Researcher: The target is a type II toxin-antitoxin system RelE/ParE family toxin, possibly just one domain of it.

Target sequence: MSPEHGARRSQVVMVEPALTQLAKFTASETHRLDRAIVAISVNPKIGTSVPDTLLRDYTDDVDGVRVIYYVTALGTITIVAYVEA

Starting binder: MEKEITLSQLKRVKKLIEEELEIINYVVGDFPTEPVNIVDVIFEGYAFSVVGSVNKKTGEVILKVLVLATDDPEEGEEETYELLMKLVDRVDN

The two are predicted to dock like this:
Amino acid sequence: MSPEHGARRSQVVMVEPALTQLAKFTASETHRLDRAIVAISVNPKIGTSVPDTLLRDYTDDVDGVRVIYYVTALGTITIVAYVEA
Amino acid sequence: MEKEITLSQLKRVKKLIEEELEIINYVVGDFPTEPVNIVDVIFEGYAFSVVGSVNKKTGEVILKVLVLATDDPEEGEEETYELLMKLVDRVDN
């Protein structure tokens, strides 16, 4: 049985302040954020470590998107706390 | 599952999570608009996260969401409720 190795993406949960920030995004900004979220969900360690924290910073200069997030200890959940586009 | 949770029970559960449970990681995001507090916890075989905000004047952490990983949304809601009830039982006994 080969259970869904490709289905083992980290679940992404948006919390405040990211939720309030996202509510203010244009459709274009939301689309660019969605691409970043997918990239993080497939590879949660893609962002760089924020010094002195357990947060990670994923910045995509091409799409102009920045996501600050935390990957839980088991790696199964990614909590997005801050976004910019 | 239909169990009522009083405000008093909820406050004690919050305190239990913050002070007594096995905390794997404690994370603070100090953002200009709203600081975030994330606590990874293990309790009776559950691994979950509690996310809250911090009242900057009092230092009080207000719990906003409890996050438990699940592949099945219906089962996830049941598991989250069961976890909550176990936490309530823990503080009442």
């Amino acid at each position: 049985m080969s259970p869904e190795h490709g289905a083992r993406r980290s679940q992404v949960v948006m919390v405040e302040p990211a939720l309030t920030q996202l509510a203010k995004f244009t459709a274009s900004e939301t689309h660019r954020l969605d691409r970043a979220i997918v990239a993080i969900s497939v590879n949660p360690k893609i962002g760089t470590s924020v010094p002195d924290t357990l947060l990670r910073d994923y910045t995509d200069d091409v799409d102009g998107v920045r996501v600050i997030y935390y990957v839980t200890a088991l790696g199964t959940i990614t909590i997005v706390a801050y976004v910019e586009a | 599952m239909e169990k009522e949770i009083t405000l008093s029970q909820l406050k004690r559960v919050k305190k239990l999570i913050e002070e007594e449970l096995e905390i794997i990681n404690y994370v603070v995001g100090d953002f200009p608009t709203e600081p975030v507090n994330i606590v990874d916890v293990i309790f009776e075989g559950y691994a979950f996260s509690v996310v809250g905000s911090v009242n900057k004047k009092t230092g009080e952490v207000i719990l906003k969401v409890l996050v438990l990983a699940t592949d099945d949304p219906e089962e996830g809601e049941e598991e989250t409720y069961e976890l909550l009830m176990k936490l309530v039982d823990r503080v009442d006994n």

Modeller: All structures and binding effects here are computed, not measured, and would need confirming by experiment.

Researcher: The first variant pairs K64→N, in the binder's fifth strand, with E75→I, in a loop. Neither original residue touches the target steadily. What is your verdict: a help, a hindrance or neither?

Modeller: A predicted help, and this variant becomes the parent. N64 brushes target V15, while I75 makes no steady contact. So light a touch hardly explains the gain, and neither mutation can be credited alone.

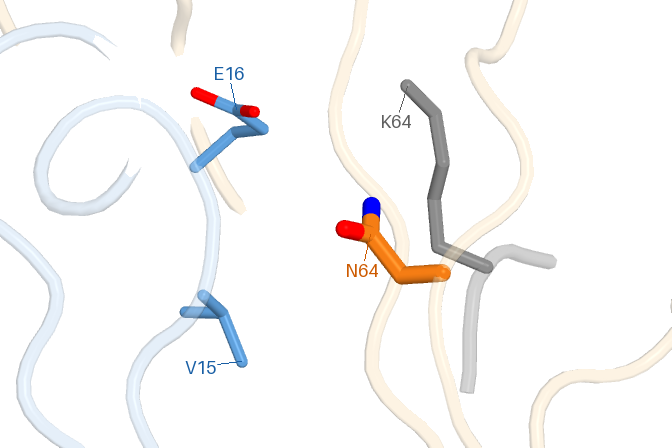
K64→N beside target V15 and E16, with the old side chain gray, the new one orange and target residues blue. Each close-up shows one of several predicted models, with close polar atoms joined by dashes; some don't hold up in repeat predictions, and the text doesn't count them.

Researcher: Binder F31, in the second strand, packs against target P17, I68, A81 and Y82. Does F31→V tend to improve or spoil binding?

Modeller: It is predicted to spoil it, and the binder has no reliable placement on the target. Valine is still hydrophobic, but probably too short to fill the patch that the flat phenyl ring covers.

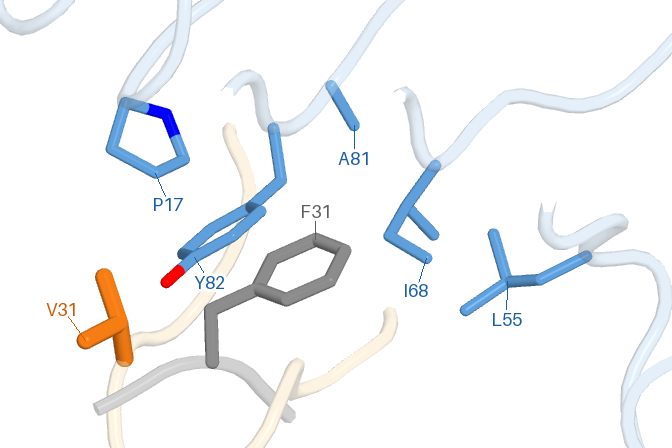
F31→V with target P17, L55, I68, A81 and Y82.

Researcher: Next, F31→W enlarges that ring, and N64→Q lengthens the binder side chain brushing target V15. Would this count as affinity maturation?

Modeller: No, predicted affinity erodes sharply, and no convincing complex emerges. Tryptophan may be too bulky for the space around target P17 and Y82, though the glutamine could share the blame.

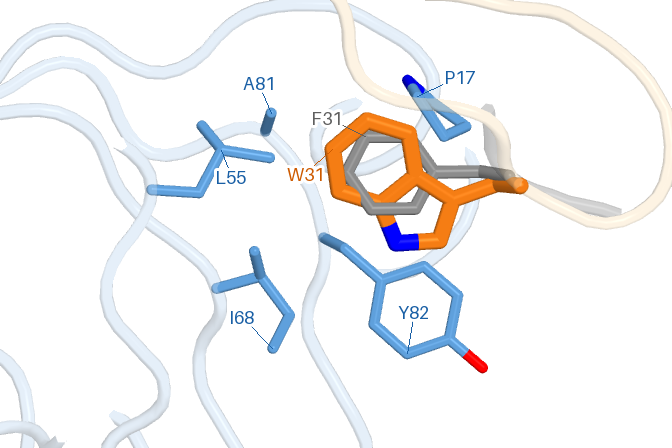
F31→W with target P17, L55, I68, A81 and Y82.

Researcher: F31→A removes the ring, and comes with D40→Y. Binder D40, in the third strand, packs on target Y70 and hydrogen-bonds to it and to the backbone of target A73. Does this variant hold on as well as the parent?

Modeller: No, it is expected to hold far less well, and its position is uncertain. Alanine would leave the hydrophobic patch bare, and tyrosine is unlikely to reproduce the short carboxylate's hydrogen bonds. Either could be responsible.

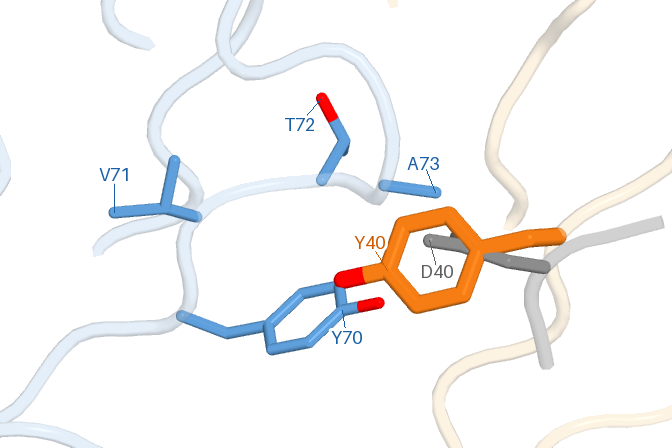
D40→Y, laid onto the parent's pose, with target Y70, V71, T72 and A73.

Researcher: Now F31→V is combined with V65→M, at a fifth-strand binder residue that grazes target V15. Is it fair to say this outperforms the parent?

Modeller: No, it underperforms by a wide predicted margin, without a dependable binding mode. F31→V alone costs less, so methionine seems to add harm. Perhaps the strand prefers a β-branched valine to a long, flexible side chain.

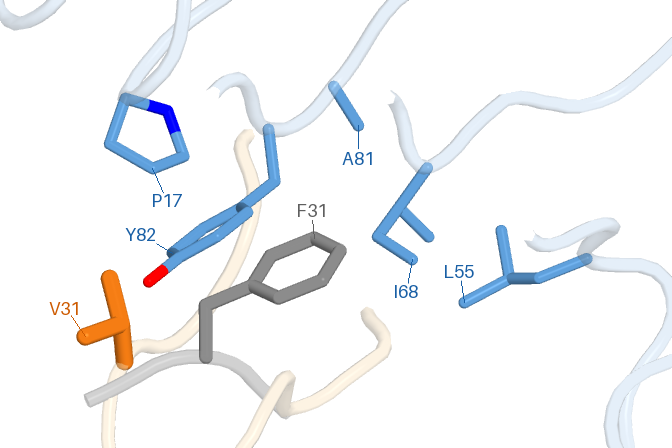
F31→V in this double mutant, with target P17, L55, I68, A81 and Y82.

Researcher: Binder D71 sits in a loop and rests against target T76. Is D71→F a help, a hindrance or neither?

Modeller: A large hindrance in the prediction, which cannot place the binder with confidence. Aspartate is small, comfortable in water and often shapes turns. A bulky ring may crowd target T76 or distort the loop.

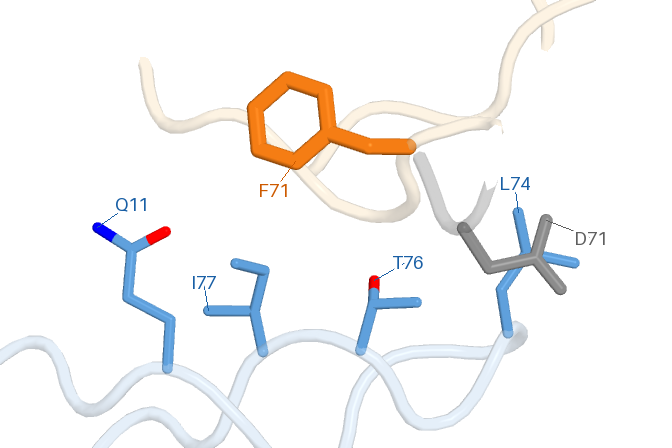
D71→F, laid onto the parent's pose, with target Q11, L74, T76 and I77.

Researcher: Binder V27, in the second strand, packs on target L54, L55 and Y70, while binder A47, in the fourth, just reaches target L74. Do V27→A and A47→V together improve or spoil binding?

Modeller: They are predicted to spoil it badly, leaving no trustworthy pose. Alanine would withdraw carbon from a hydrophobic cluster, and valine might crowd target L74, but the effects cannot be separated.

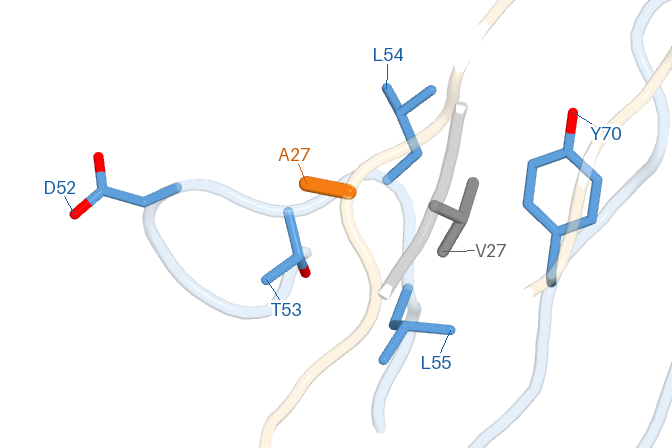
V27→A, laid onto the parent's pose, with target D52, T53, L54, L55 and Y70.

Researcher: V27→P changes the same position, alongside V67→L, where the binder's fifth strand meets target I77. Does that pair mature affinity?

Modeller: No, computed affinity drops steeply, and the arrangement of the complex is unresolved. Proline lacks a backbone NH and fits strands poorly, so it may disturb the packing on target L54 and L55. The differently shaped leucine could also contribute.

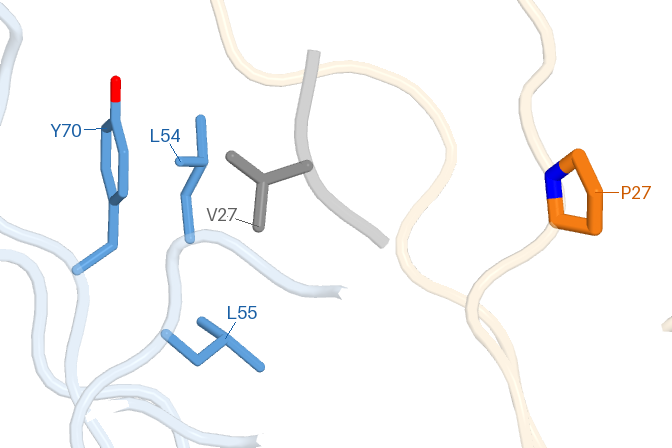
V27→P, laid onto the parent's pose, with target L54, L55 and Y70.

Researcher: Binder E34, in the third strand, packs on target P17 and lies near the like charge of target E16. With E34→W, does the binder hold on as well as before?

Modeller: Yes, and far better by prediction, so this is the new parent. W34 packs on both target E16 and P17, and binder S53 gains a hydrogen bond to the backbone of target E16. The mutation probably relieves repulsion while supplying a broad ring, a good partner for proline.

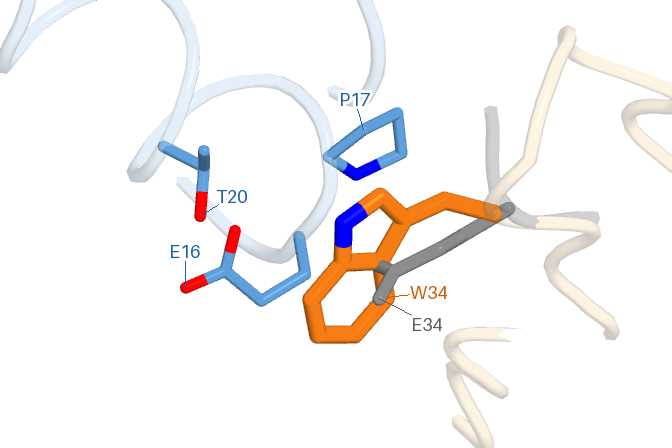
E34→W with target E16, P17 and T20.

Researcher: Next come G29→K and D40→S. Binder G29, in the second strand, skims target L55, and binder D40 packs on and hydrogen-bonds to target Y70 and A73. Does this variant outperform the parent?

Modeller: No, it is predicted to fall far short, with no clear docking position. Serine can hydrogen-bond, but may lack the reach to bridge those partners. Lysine might also be cramped where glycine fits, so the cause is uncertain.

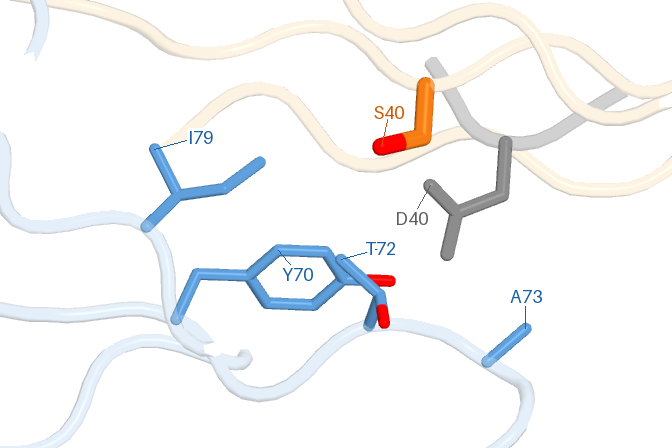
D40→S, laid onto the parent's pose, with target Y70, T72, A73 and I79.

Researcher: T33→D lies in a binder loop and E60→R in the fifth strand. Neither original residue has a steady target contact. What is the verdict?

Modeller: A help, as modelled, and both mutations are carried into the new parent. Neither new side chain touches the target steadily, but binder P32 now packs on target Y82, while binder L68 loses a backbone hydrogen bond to target T76. Aspartate may settle the loop next to binder F31, though the effect looks indirect and could come from either mutation.

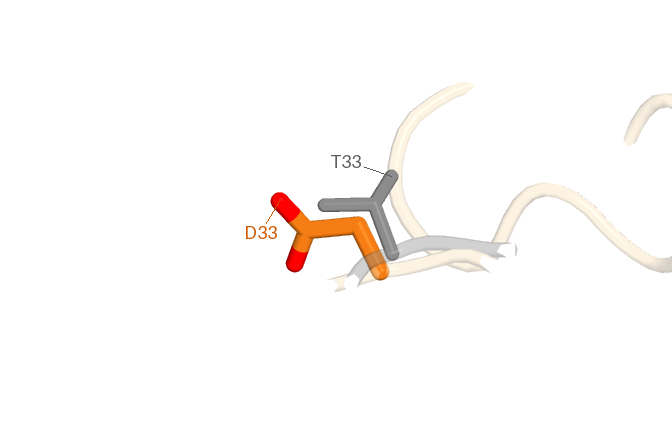
T33→D, with no target residue close enough to be drawn.

Researcher: Binder V28 lightly touches target T53 and L55, and binder F31 still covers the target patch around P17 and Y82. Does V28→N with F31→M improve or spoil binding?

Modeller: It spoils predicted binding severely, and the binder shifts. M31 leaves the patch for target T53, and N28 only grazes target D52, T53 and L55. Binder V27 gains a backbone hydrogen bond with target L54, and binder W34 and P35 reach target I68 and P17, respectively. However, binder I24 leaves target A73, and binder N25 loses its hydrogen bond to target Y70. Flexible methionine may not anchor the strand as phenylalanine does, although asparagine could matter too.

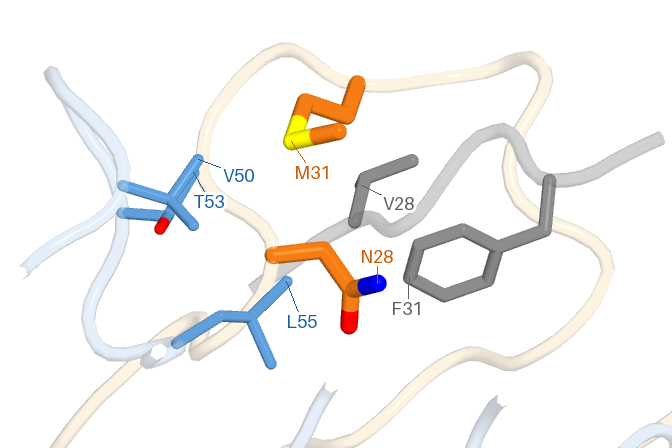
F31→M and V28→N, with the old binder laid onto the new pose, beside target V50, T53 and L55.

Researcher: S8, in the binder's first helix, has no steady target contact. Would S8→K be an affinity-maturing change?

Modeller: No, predicted affinity stays about flat, and the parent is kept. K8 makes no steady contact either, so its charge presumably matters little. The backbone hydrogen bond from binder L68 to target T76 returns, without evident benefit.

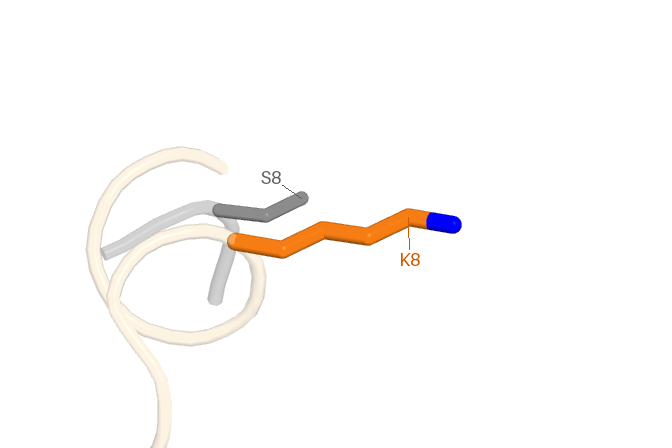
S8→K, with no target residue near enough to show.

Researcher: Binder S49, in the fourth strand, brushes target T72 and I79, and binder A69, in the fifth, brushes target L74. With S49→K and A69→K, does the binder hold on as well?

Modeller: No, its predicted hold is much weaker, and no credible pose is found. Both small residues face mostly uncharged, hydrophobic surface, where a long lysine could clash or bury its charge without a partner. One or both may be at fault.

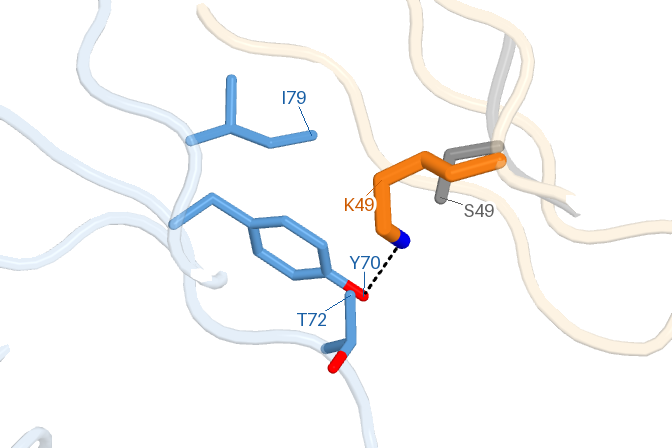
S49→K with target Y70, T72 and I79.

Researcher: K14 is also in the binder's first helix, without a steady target contact. Does K14→L outperform the parent?

Modeller: No, computed performance is on par, so the parent stands. L14 stays clear of the target, and binder L68 again recovers its bond to target T76. Extra hydrophobicity seems to offer little away from the interface.

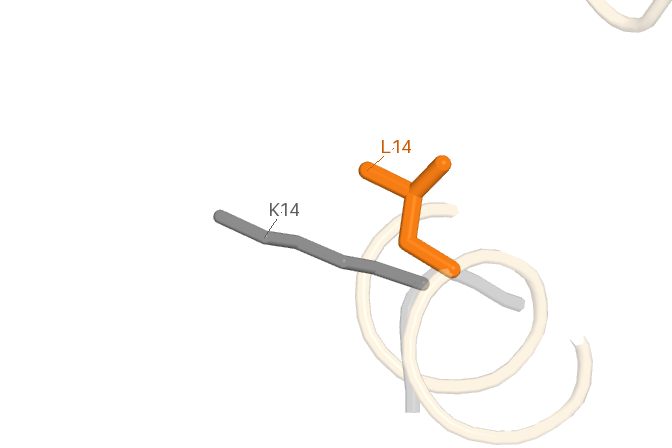
K14→L, with no target residue within drawing range.

Researcher: V28→L changes the binder residue grazing target T53 and L55. It comes with L66→F, where the fifth strand packs on target V13, I77 and I79. Help, hindrance or neither?

Modeller: A major predicted hindrance, with the binder's placement left in doubt. Leucine may already fill the space among those branched target residues, leaving no room for a rigid ring. The mutation at binder position 28 could be costly as well.

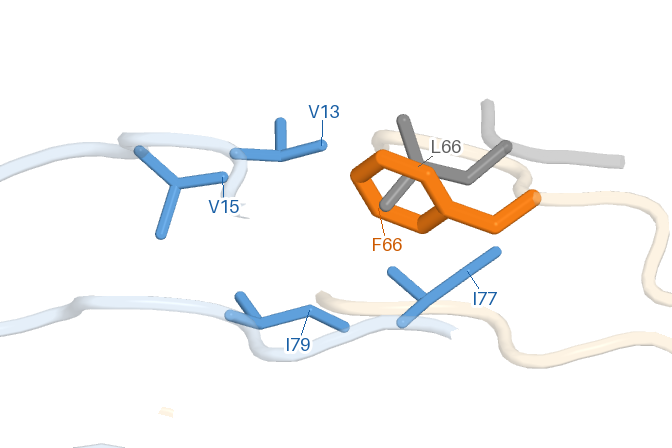
L66→F with target V13, V15, I77 and I79.

Researcher: Which design comes out best overall?

Modeller: The one carrying K64→N, E75→I, E34→W, T33→D and E60→R. It is predicted to bind far better than the start, with a confidently modelled interface.

Its sequence is: MEKEITLSQLKRVKKLIEEELEIINYVVGDFPDWPVNIVDVIFEGYAFSVVGSVNKKTGRVILNVLVLATDDPEIGEEETYELLMKLVDRVDN

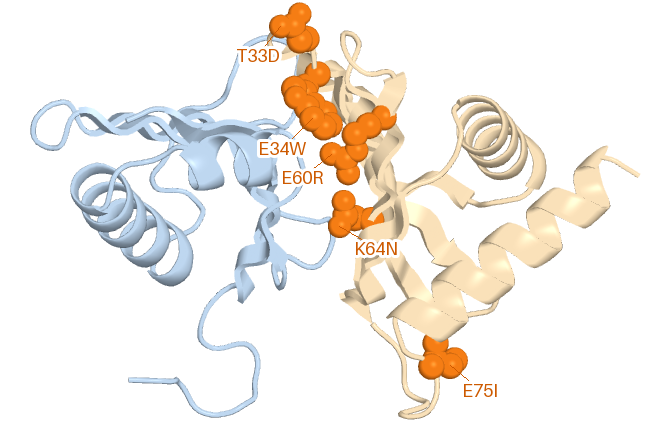
The whole final complex, with the target pale blue, the binder pale orange and side chains that differ from the start as orange spheres.

Researcher: So what does this target want from a binder?

Modeller: The predictions favor closely fitted hydrophobic side chains presented by strands. Binder position 31 prefers phenylalanine against target P17, I68, A81 and Y82, and position 34 prefers tryptophan to an acid beside target E16 and P17. Binder V27 covers target L54, L55 and Y70, while binder I38, V51, L66 and L68 provide aliphatic packing on the target's strands and nearby V15. Among polar residues, binder N25 and D40 hydrogen-bond to target Y70, and binder D40 and S53 to the target backbone.

The predictions disfavor replacing binder F31 or putting a bulky ring at binder position 71. Less certainly, since these mutations come in pairs, they argue against altering binder V27, D40 or L66, or placing lysine at the small contact positions 29, 49 and 69. Helix positions 8 and 14 appear tolerant, but show no predicted gain.